An arginine on a loop of MsrP, the catalytic subunit of a bacterial protein-methionine-sulfoxide reductase, offers a binder both a positive charge and a long side chain to lean on. Here a 66-residue minibinder is edited against the surrounding site, with each variant made from the current lead and compared with it. Nothing is tested at the bench: all structures and effects on binding are a model's predictions.

The target sequence is MYIKTDKTLPASEITDPAIFSRRRQIIKTLIAGAATFATTSAIAKEQAFSGNTAANLLPTPAELVENYNNYYEFSVDKAKIKTLAQAFNTDPWSVEVTGEVEKPGRFALDSILSRFPSEERIYRFRCVEAWSMVVPWQGFELRRLLNWVKPLSSAKFVKFTSVLSPEAMPMQKANAVLSWPYVEALRLDEAMHALTILATGIYGEPLPKQNGAPLRLVVPWKYGFKSIKAIVKIELLSHAPRTSWNLYAPEQYGFYANVNPLVPHPRWSQSSEHLLGSDLFTPRRQTEAFNGYGEHVAAMYSGMDLRHFY

The starting binder is MKLTMEEALKIMKENNGDQDKFFIEVQKKYKMTGYDVYMFLYSYFPKGSLSDQLSILKEVYKKLNQ

Backbone model:
Amino acid sequence: MYIKTDKTLPASEITDPAIFSRRRQIIKTLIAGAATFATTSAIAKEQAFSGNTAANLLPTPAELVENYNNYYEFSVDKAKIKTLAQAFNTDPWSVEVTGEVEKPGRFALDSILSRFPSEERIYRFRCVEAWSMVVPWQGFELRRLLNWVKPLSSAKFVKFTSVLSPEAMPMQKANAVLSWPYVEALRLDEAMHALTILATGIYGEPLPKQNGAPLRLVVPWKYGFKSIKAIVKIELLSHAPRTSWNLYAPEQYGFYANVNPLVPHPRWSQSSEHLLGSDLFTPRRQTEAFNGYGEHVAAMYSGMDLRHFY
Amino acid sequence: MKLTMEEALKIMKENNGDQDKFFIEVQKKYKMTGYDVYMFLYSYFPKGSLSDQLSILKEVYKKLNQ
């Protein structure tokens, strides 16, 4: 259990992802574990149906995940986010569901969690800033909640809105960085996919405030900014909404945000990544399309020019 | 009227290396969006995201003030 010492890592060691690069061979060994073909076939089918791809992934040490965050509502300084987030109140919590649904409402988080039992999902996480980690999430499939509120046939997109809490979120109070509140969205089929979850925990513990407590979207085949934190509203829509990063810099942040090594950021390559926690001499990991989930998700994008739809 | 690197370092110094205060002050004083500030810093340090750019500016400030 990672409770101490890792929270005191020097900022210089945290701010350069290459310093945290791990040995490529450990990752290859974990991936090569799928070579136990017959047994892994049955497990992989069960895990693919449930959306769990936990087999043979080595989780990033919890202290790195809990202390290396992008959460601009609190600060543009990654080193300050964990401390600032502690003043943020996450209890009680509710989620409003509206839009093109038969059963709109405001649902207490406790009621949601009692209805949709959590399960573990060990997923790759790929930041658009070209670093990565492996996170053991606890959460439930978003489609369970969506099916429960019964989308209308006109529903084509799902929009998520994060909390406004300017008393606890200094960059919201200052109206700085983005247009607040933070908004992200998915196509309905993406939201209904078995891999798409609402996370409530990591490492078998409640989700830390700096990691998006109490409720976070996780879409493992997309860049991390799609994994919207501290959700208070879910709205089903008939057409694509504008999203916060797309509004801020449309030439840099597309609607889909699928991990794609062939589509660079305007200012850096997306072809490789630094695995957080790898040592300085570990080579950059080659980035896989859809963050390695292509077998599960690529069919949703058939016929689309993925360079255009970034 | 235009932000210069000299002024950016001065504002970072006046804020004692506080990246949030720097970022907010520059936007108000120069009527810049957050994206404008990012692109300004990128023209000097062509690497990384907003957070990375502000960290680099802070490190330059620290180095100049030892």

That arginine is Arg267. At the outset, the binder's third helix lies against it and Tyr248. The second helix meets the target's Ser75 to Lys80 stretch and Met171, while the fourth reaches Tyr72, Val76 and Lys78.

What does Tyr38→Glu + Met39→Glu + Gly48→Lys do to the starting binder?

It makes a far better predicted binder, which becomes the current lead. On helix 3, Tyr38 hydrogen-bonded to the target's Arg267, and Met39 only grazed it. Both glutamates form salt bridges with it, and Glu38 also hydrogen-bonds to the target's Tyr248. Lys48, in a loop, makes little contact. Charge pairing is a likely explanation, though this variant cannot separate the edits.

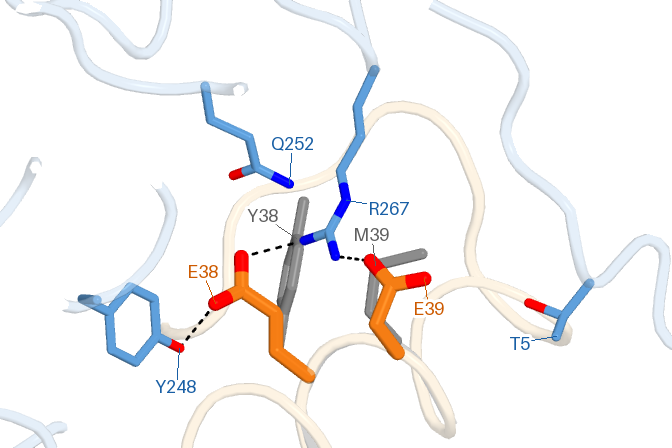
Tyr38→Glu and Met39→Glu near the target's Tyr248, Gln252 and Arg267, with the old binder laid onto the new pose, old side chains gray, new ones orange and target residues blue. Dashes in these pictures mark polar contacts in a single prediction; the discussion ignores those that don't recur across predictions.

How does Phe23→Trp fare on helix 2?

The predicted effect is negative, so the edit is dropped. Phe23 rested on the target's Val177. Tryptophan also reaches Val76 and Ala176, hydrogen-bonding to the latter's backbone, but the binder's Ile24 loses the target's Ala174. The larger ring may crowd this patch despite touching more of it.

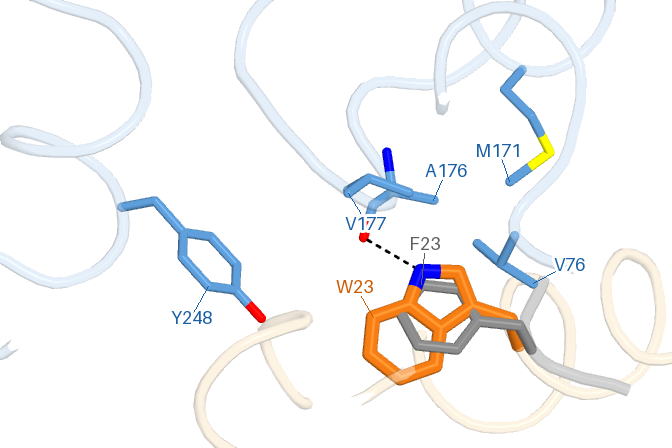
Phe23→Trp among the target's Val76, Met171, Ala176 and Val177.

What happens with Glu39→Ala?

This is a much poorer predicted binder and is set aside. Alanine cannot keep the salt bridge to the target's Arg267 and makes no steady contact. The result suggests that Glu39 contributed to the earlier gain.

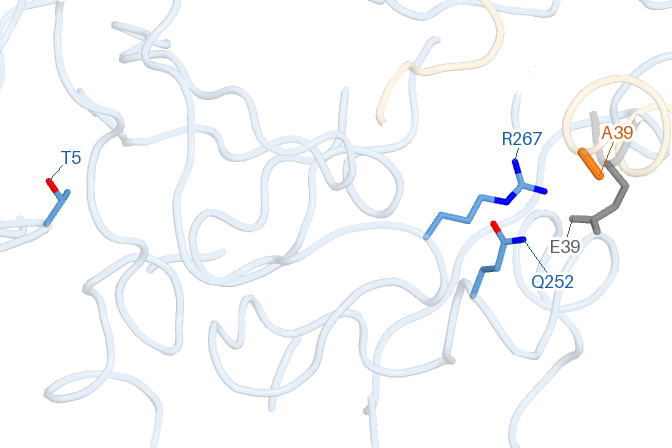
Glu39→Ala near the target's Gln252 and Arg267.

And Ile56→Ala, on helix 4?

The predicted effect is positive, and this variant becomes the current lead. Ile56 had no steady contact, whereas alanine sits against the target's Ala34. The binder's Ser51 also settles on the target's Tyr72, and Asp52 gains a salt bridge to Lys78. A smaller side chain may let the helix seat better.

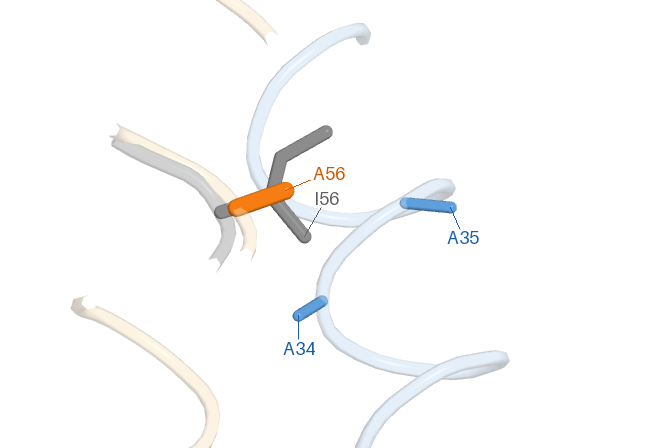
Ile56→Ala beside the target's Ala34 and Ala35, with the old binder laid onto the new pose.

What comes of Asp20→Leu?

The predicted effect is strongly negative, and aspartate stays. From helix 2, Asp20 hydrogen-bonds to the target's Ser75 and the Val76 backbone, forms a salt bridge with Lys80 and touches Met171. Leucine is similar in shape but cannot make those polar bonds, and the model can no longer place the binder reliably.

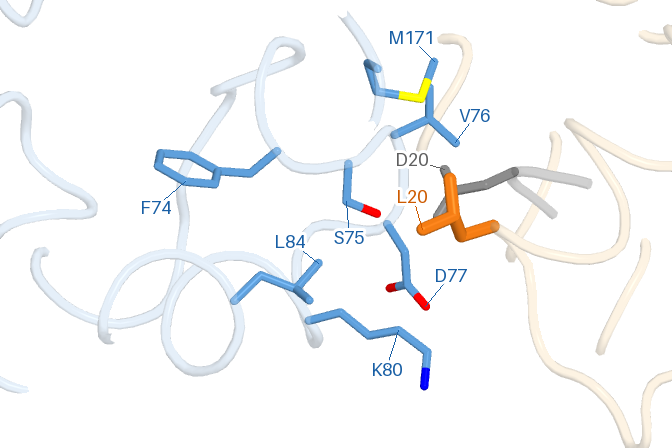
Asp20→Leu near the target's Ser75, Val76, Lys80 and Met171.

How does Glu39→Asp compare?

It gives a poorer predicted binder and is not kept. Both acids form a salt bridge with the target's Arg267, so the contacts do not explain the difference. Glutamate's extra carbon may allow better geometry, and it generally suits a helix better.

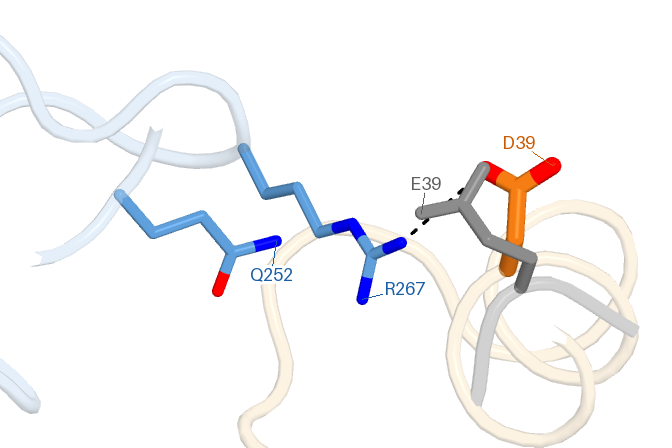
Glu39→Asp beside the target's Gln252 and Arg267.

What about Lys47→Leu, in the loop before helix 4?

The predicted effect is neutral, and the current lead stands. Lysine brushed the target's Arg267 and Trp268, while leucine just skims Ala35. Nearby contacts come and go, but neither side chain seems to hold much.

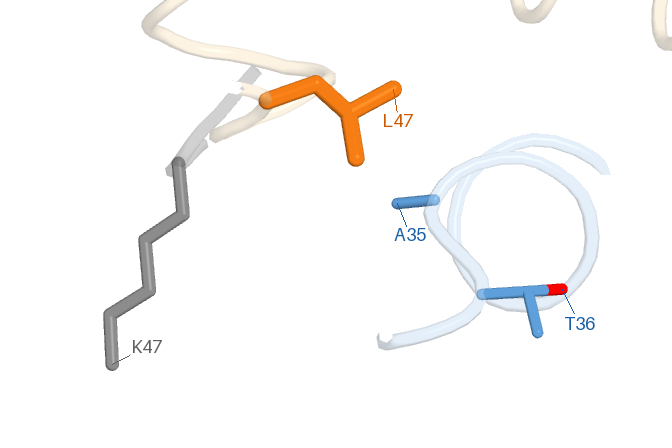
Lys47→Leu near the target's Ala35 and Thr36, with the old binder laid onto the new pose.

How does helix 4 respond to Leu50→Phe + Asp52→Glu + Lys63→Glu?

Predicted binding is much poorer, and all three are discarded. Phe50 presses on the target's Val76, where leucine made only glancing contacts nearby. However, Glu52 lacks the salt bridge Asp52 made to the target's Lys78, Glu63 lacks lysine's contact with Leu30, and the binder shifts position. No single edit can be blamed.

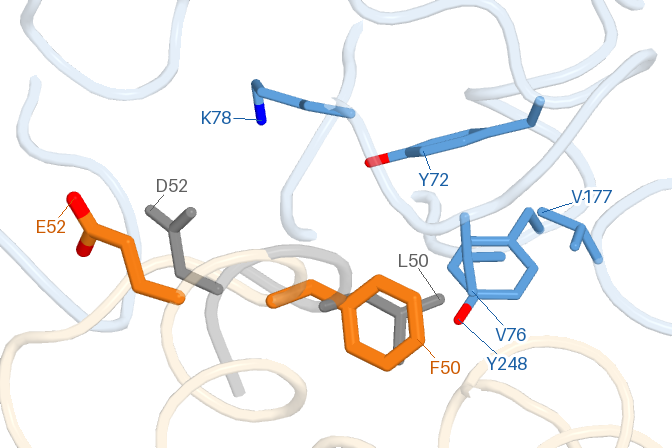
Leu50→Phe and Asp52→Glu near the target's Tyr72, Val76 and Lys78.

What follows from Glu38→Phe?

A far poorer predicted binder results, so glutamate remains. The ring still lies against the target's Arg267, but the salt bridge and the hydrogen bond to Tyr248 are gone. Nonpolar contact alone appears insufficient here.

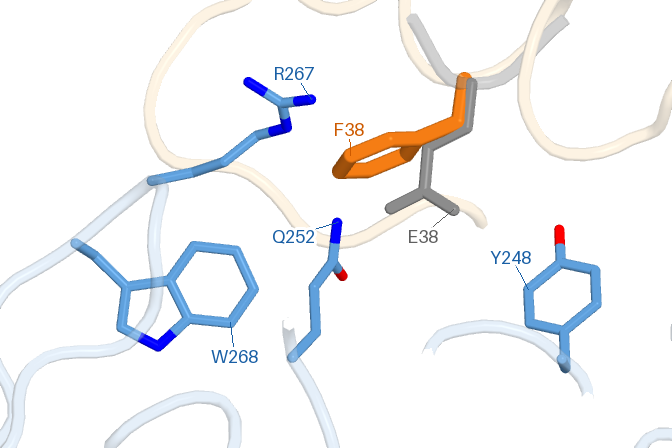
Glu38→Phe among the target's Tyr248, Gln252, Arg267 and Trp268.

What does Phe23→Leu bring?

This is a better predicted binder and takes over as the current lead. Phenylalanine by now touched the target's Val76, Ala176 and Val177. Leucine keeps only Val76, while the binder's Ser51 gains a backbone hydrogen bond to the target's Tyr72. Taken with the tryptophan result, this suggests that less bulk fits better here.

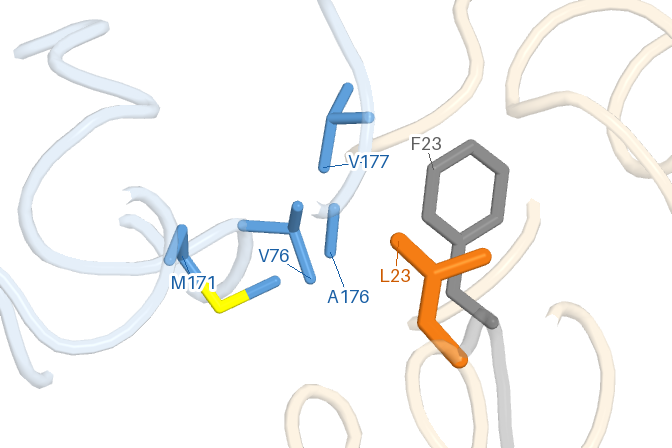
Phe23→Leu among the target's Val76, Met171, Ala176 and Val177.

How does Asp20→Val turn out?

Its predicted effect is sharply negative, and it is rejected. As with leucine, no trustworthy bound arrangement emerges. Valine cannot replace aspartate's bonds to the target's Ser75, Val76 backbone and Lys80, and their loss probably explains both outcomes.

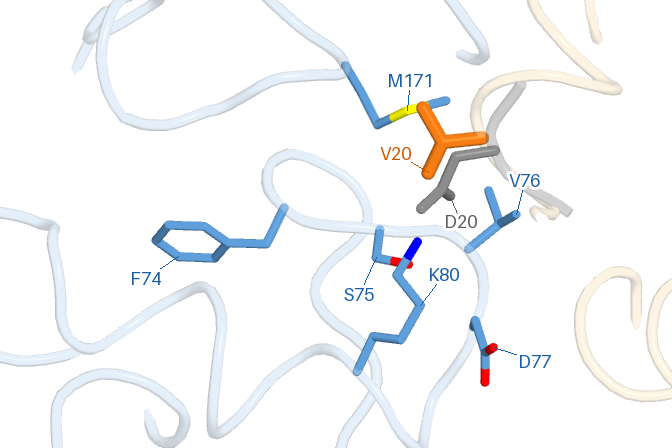
Asp20→Val near the target's Ser75, Val76 and Lys80, with the variant laid onto the earlier design's pose.

What is the effect of Glu6→Gln, on helix 1?

Predicted binding is essentially unchanged, and the edit is left out. Neither side chain touches the target steadily, so the charge here seems to matter little.

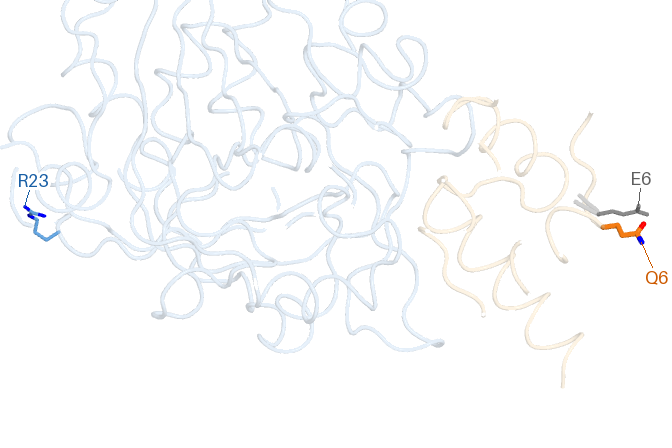
Glu6→Gln with the target's Arg23.

Where does Leu23→Phe + Tyr42→Glu + Leu50→Phe take the design?

The variant is a much poorer predicted binder and is abandoned. Both phenylalanines contact the target's Val76 and may crowd it. On helix 3, Glu42 forms a salt bridge with the target's Arg267, where tyrosine simply rested, but Glu39 loses its own. The acids may compete, though the three edits' effects cannot be untangled.

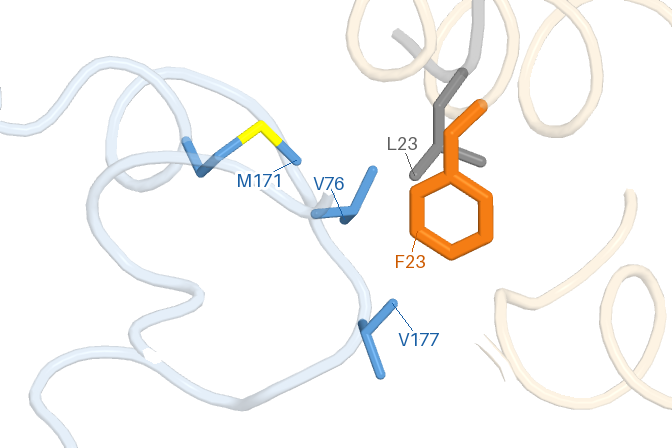
Leu23→Phe near the target's Val76, Met171 and Val177.

What does Val60→Leu change on helix 4?

The predicted effect is about nil, so valine stays. Neither residue has a steady target contact, and the binder appears to tolerate the extra carbon.

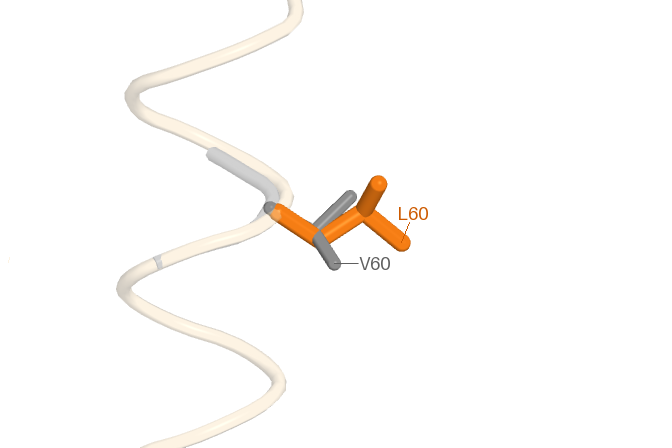
Val60→Leu, with the old binder laid onto the new pose and no target residue close enough to draw.

And Tyr35→Asp, on helix 3?

Predicted binding stays about level, and the current lead is retained. Tyrosine lay against the target's Tyr248 and Ala249. Aspartate gives up Ala249 but adds a backbone hydrogen bond to Tyr248, a hydrogen bond to Gln252 and a salt bridge to Arg267. With that arginine already paired, the gains may only offset the lost ring.

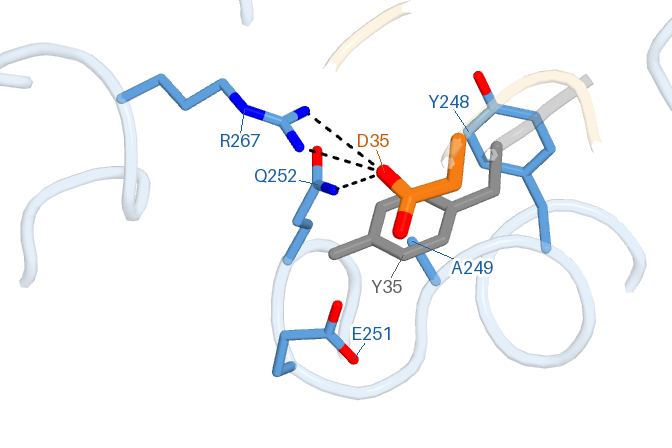
Tyr35→Asp among the target's Tyr248, Ala249, Gln252 and Arg267.

What happens with Ile24→Met + Glu38→Gln + Lys58→His?

The predicted effect is negative, and none is adopted. Met24 keeps isoleucine's contact with the target's Met171 but loses Ala174. Gln38 still hydrogen-bonds to Tyr248 but lets go of Arg267, and His58 loses lysine's faint touch on Asp77. The missing charge at binder position 38 is a plausible cause, though it is not isolated.

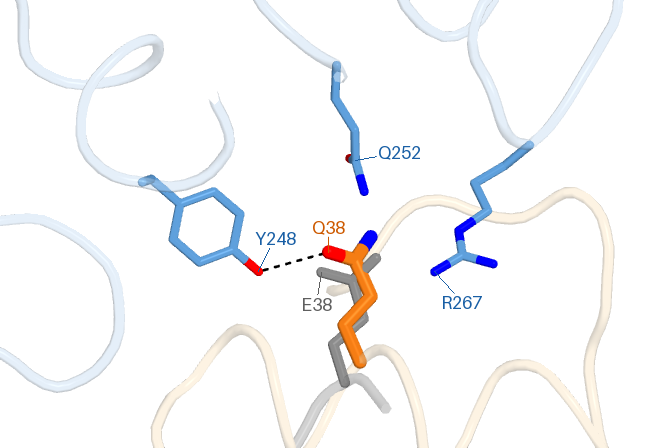
Glu38→Gln near the target's Tyr248, Gln252 and Arg267.

Which design comes out best overall?

It carries Phe23→Leu + Tyr38→Glu + Met39→Glu + Gly48→Lys + Ile56→Ala. It is a far better predicted binder than the start, and its interface is modelled with confidence.

Its sequence is MKLTMEEALKIMKENNGDQDKFLIEVQKKYKMTGYDVEEFLYSYFPKKSLSDQLSALKEVYKKLNQ

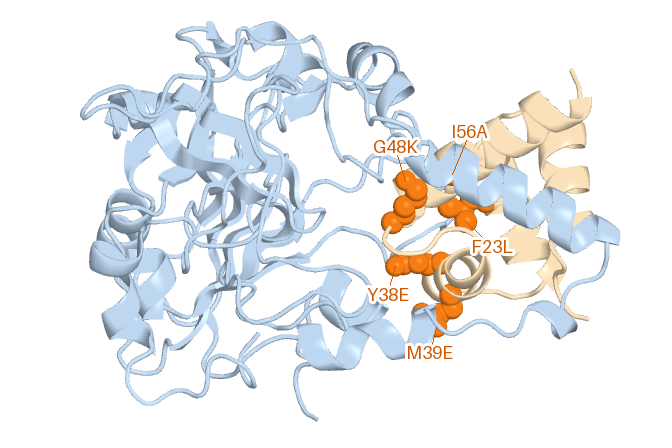
The final complex, with the target pale blue, the binder pale orange and side chains that differ from the start as orange spheres.

What does this target want from a binder?

The predictions favor well-placed acids. Aspartate at binder position 20 meets the target's Ser75, Val76 backbone and Lys80. Glutamates at 38 and 39 pair with Arg267, with Glu38 also bonding to Tyr248. They further favor modest nonpolar side chains: leucine at 23 against the target's Val76, and alanine at 56. The binder's Ile24, Ser51 and Asp52 provide supporting contacts with the target's Met171, Tyr72 and Lys78 respectively, though none is edited alone.

The predictions argue against nonpolar replacements at 20, 38 or 39, a shorter acid at 39 and aromatic bulk at 23. Further acids aimed at Arg267 show no predicted benefit, and additional contacts are no guarantee of a better fit.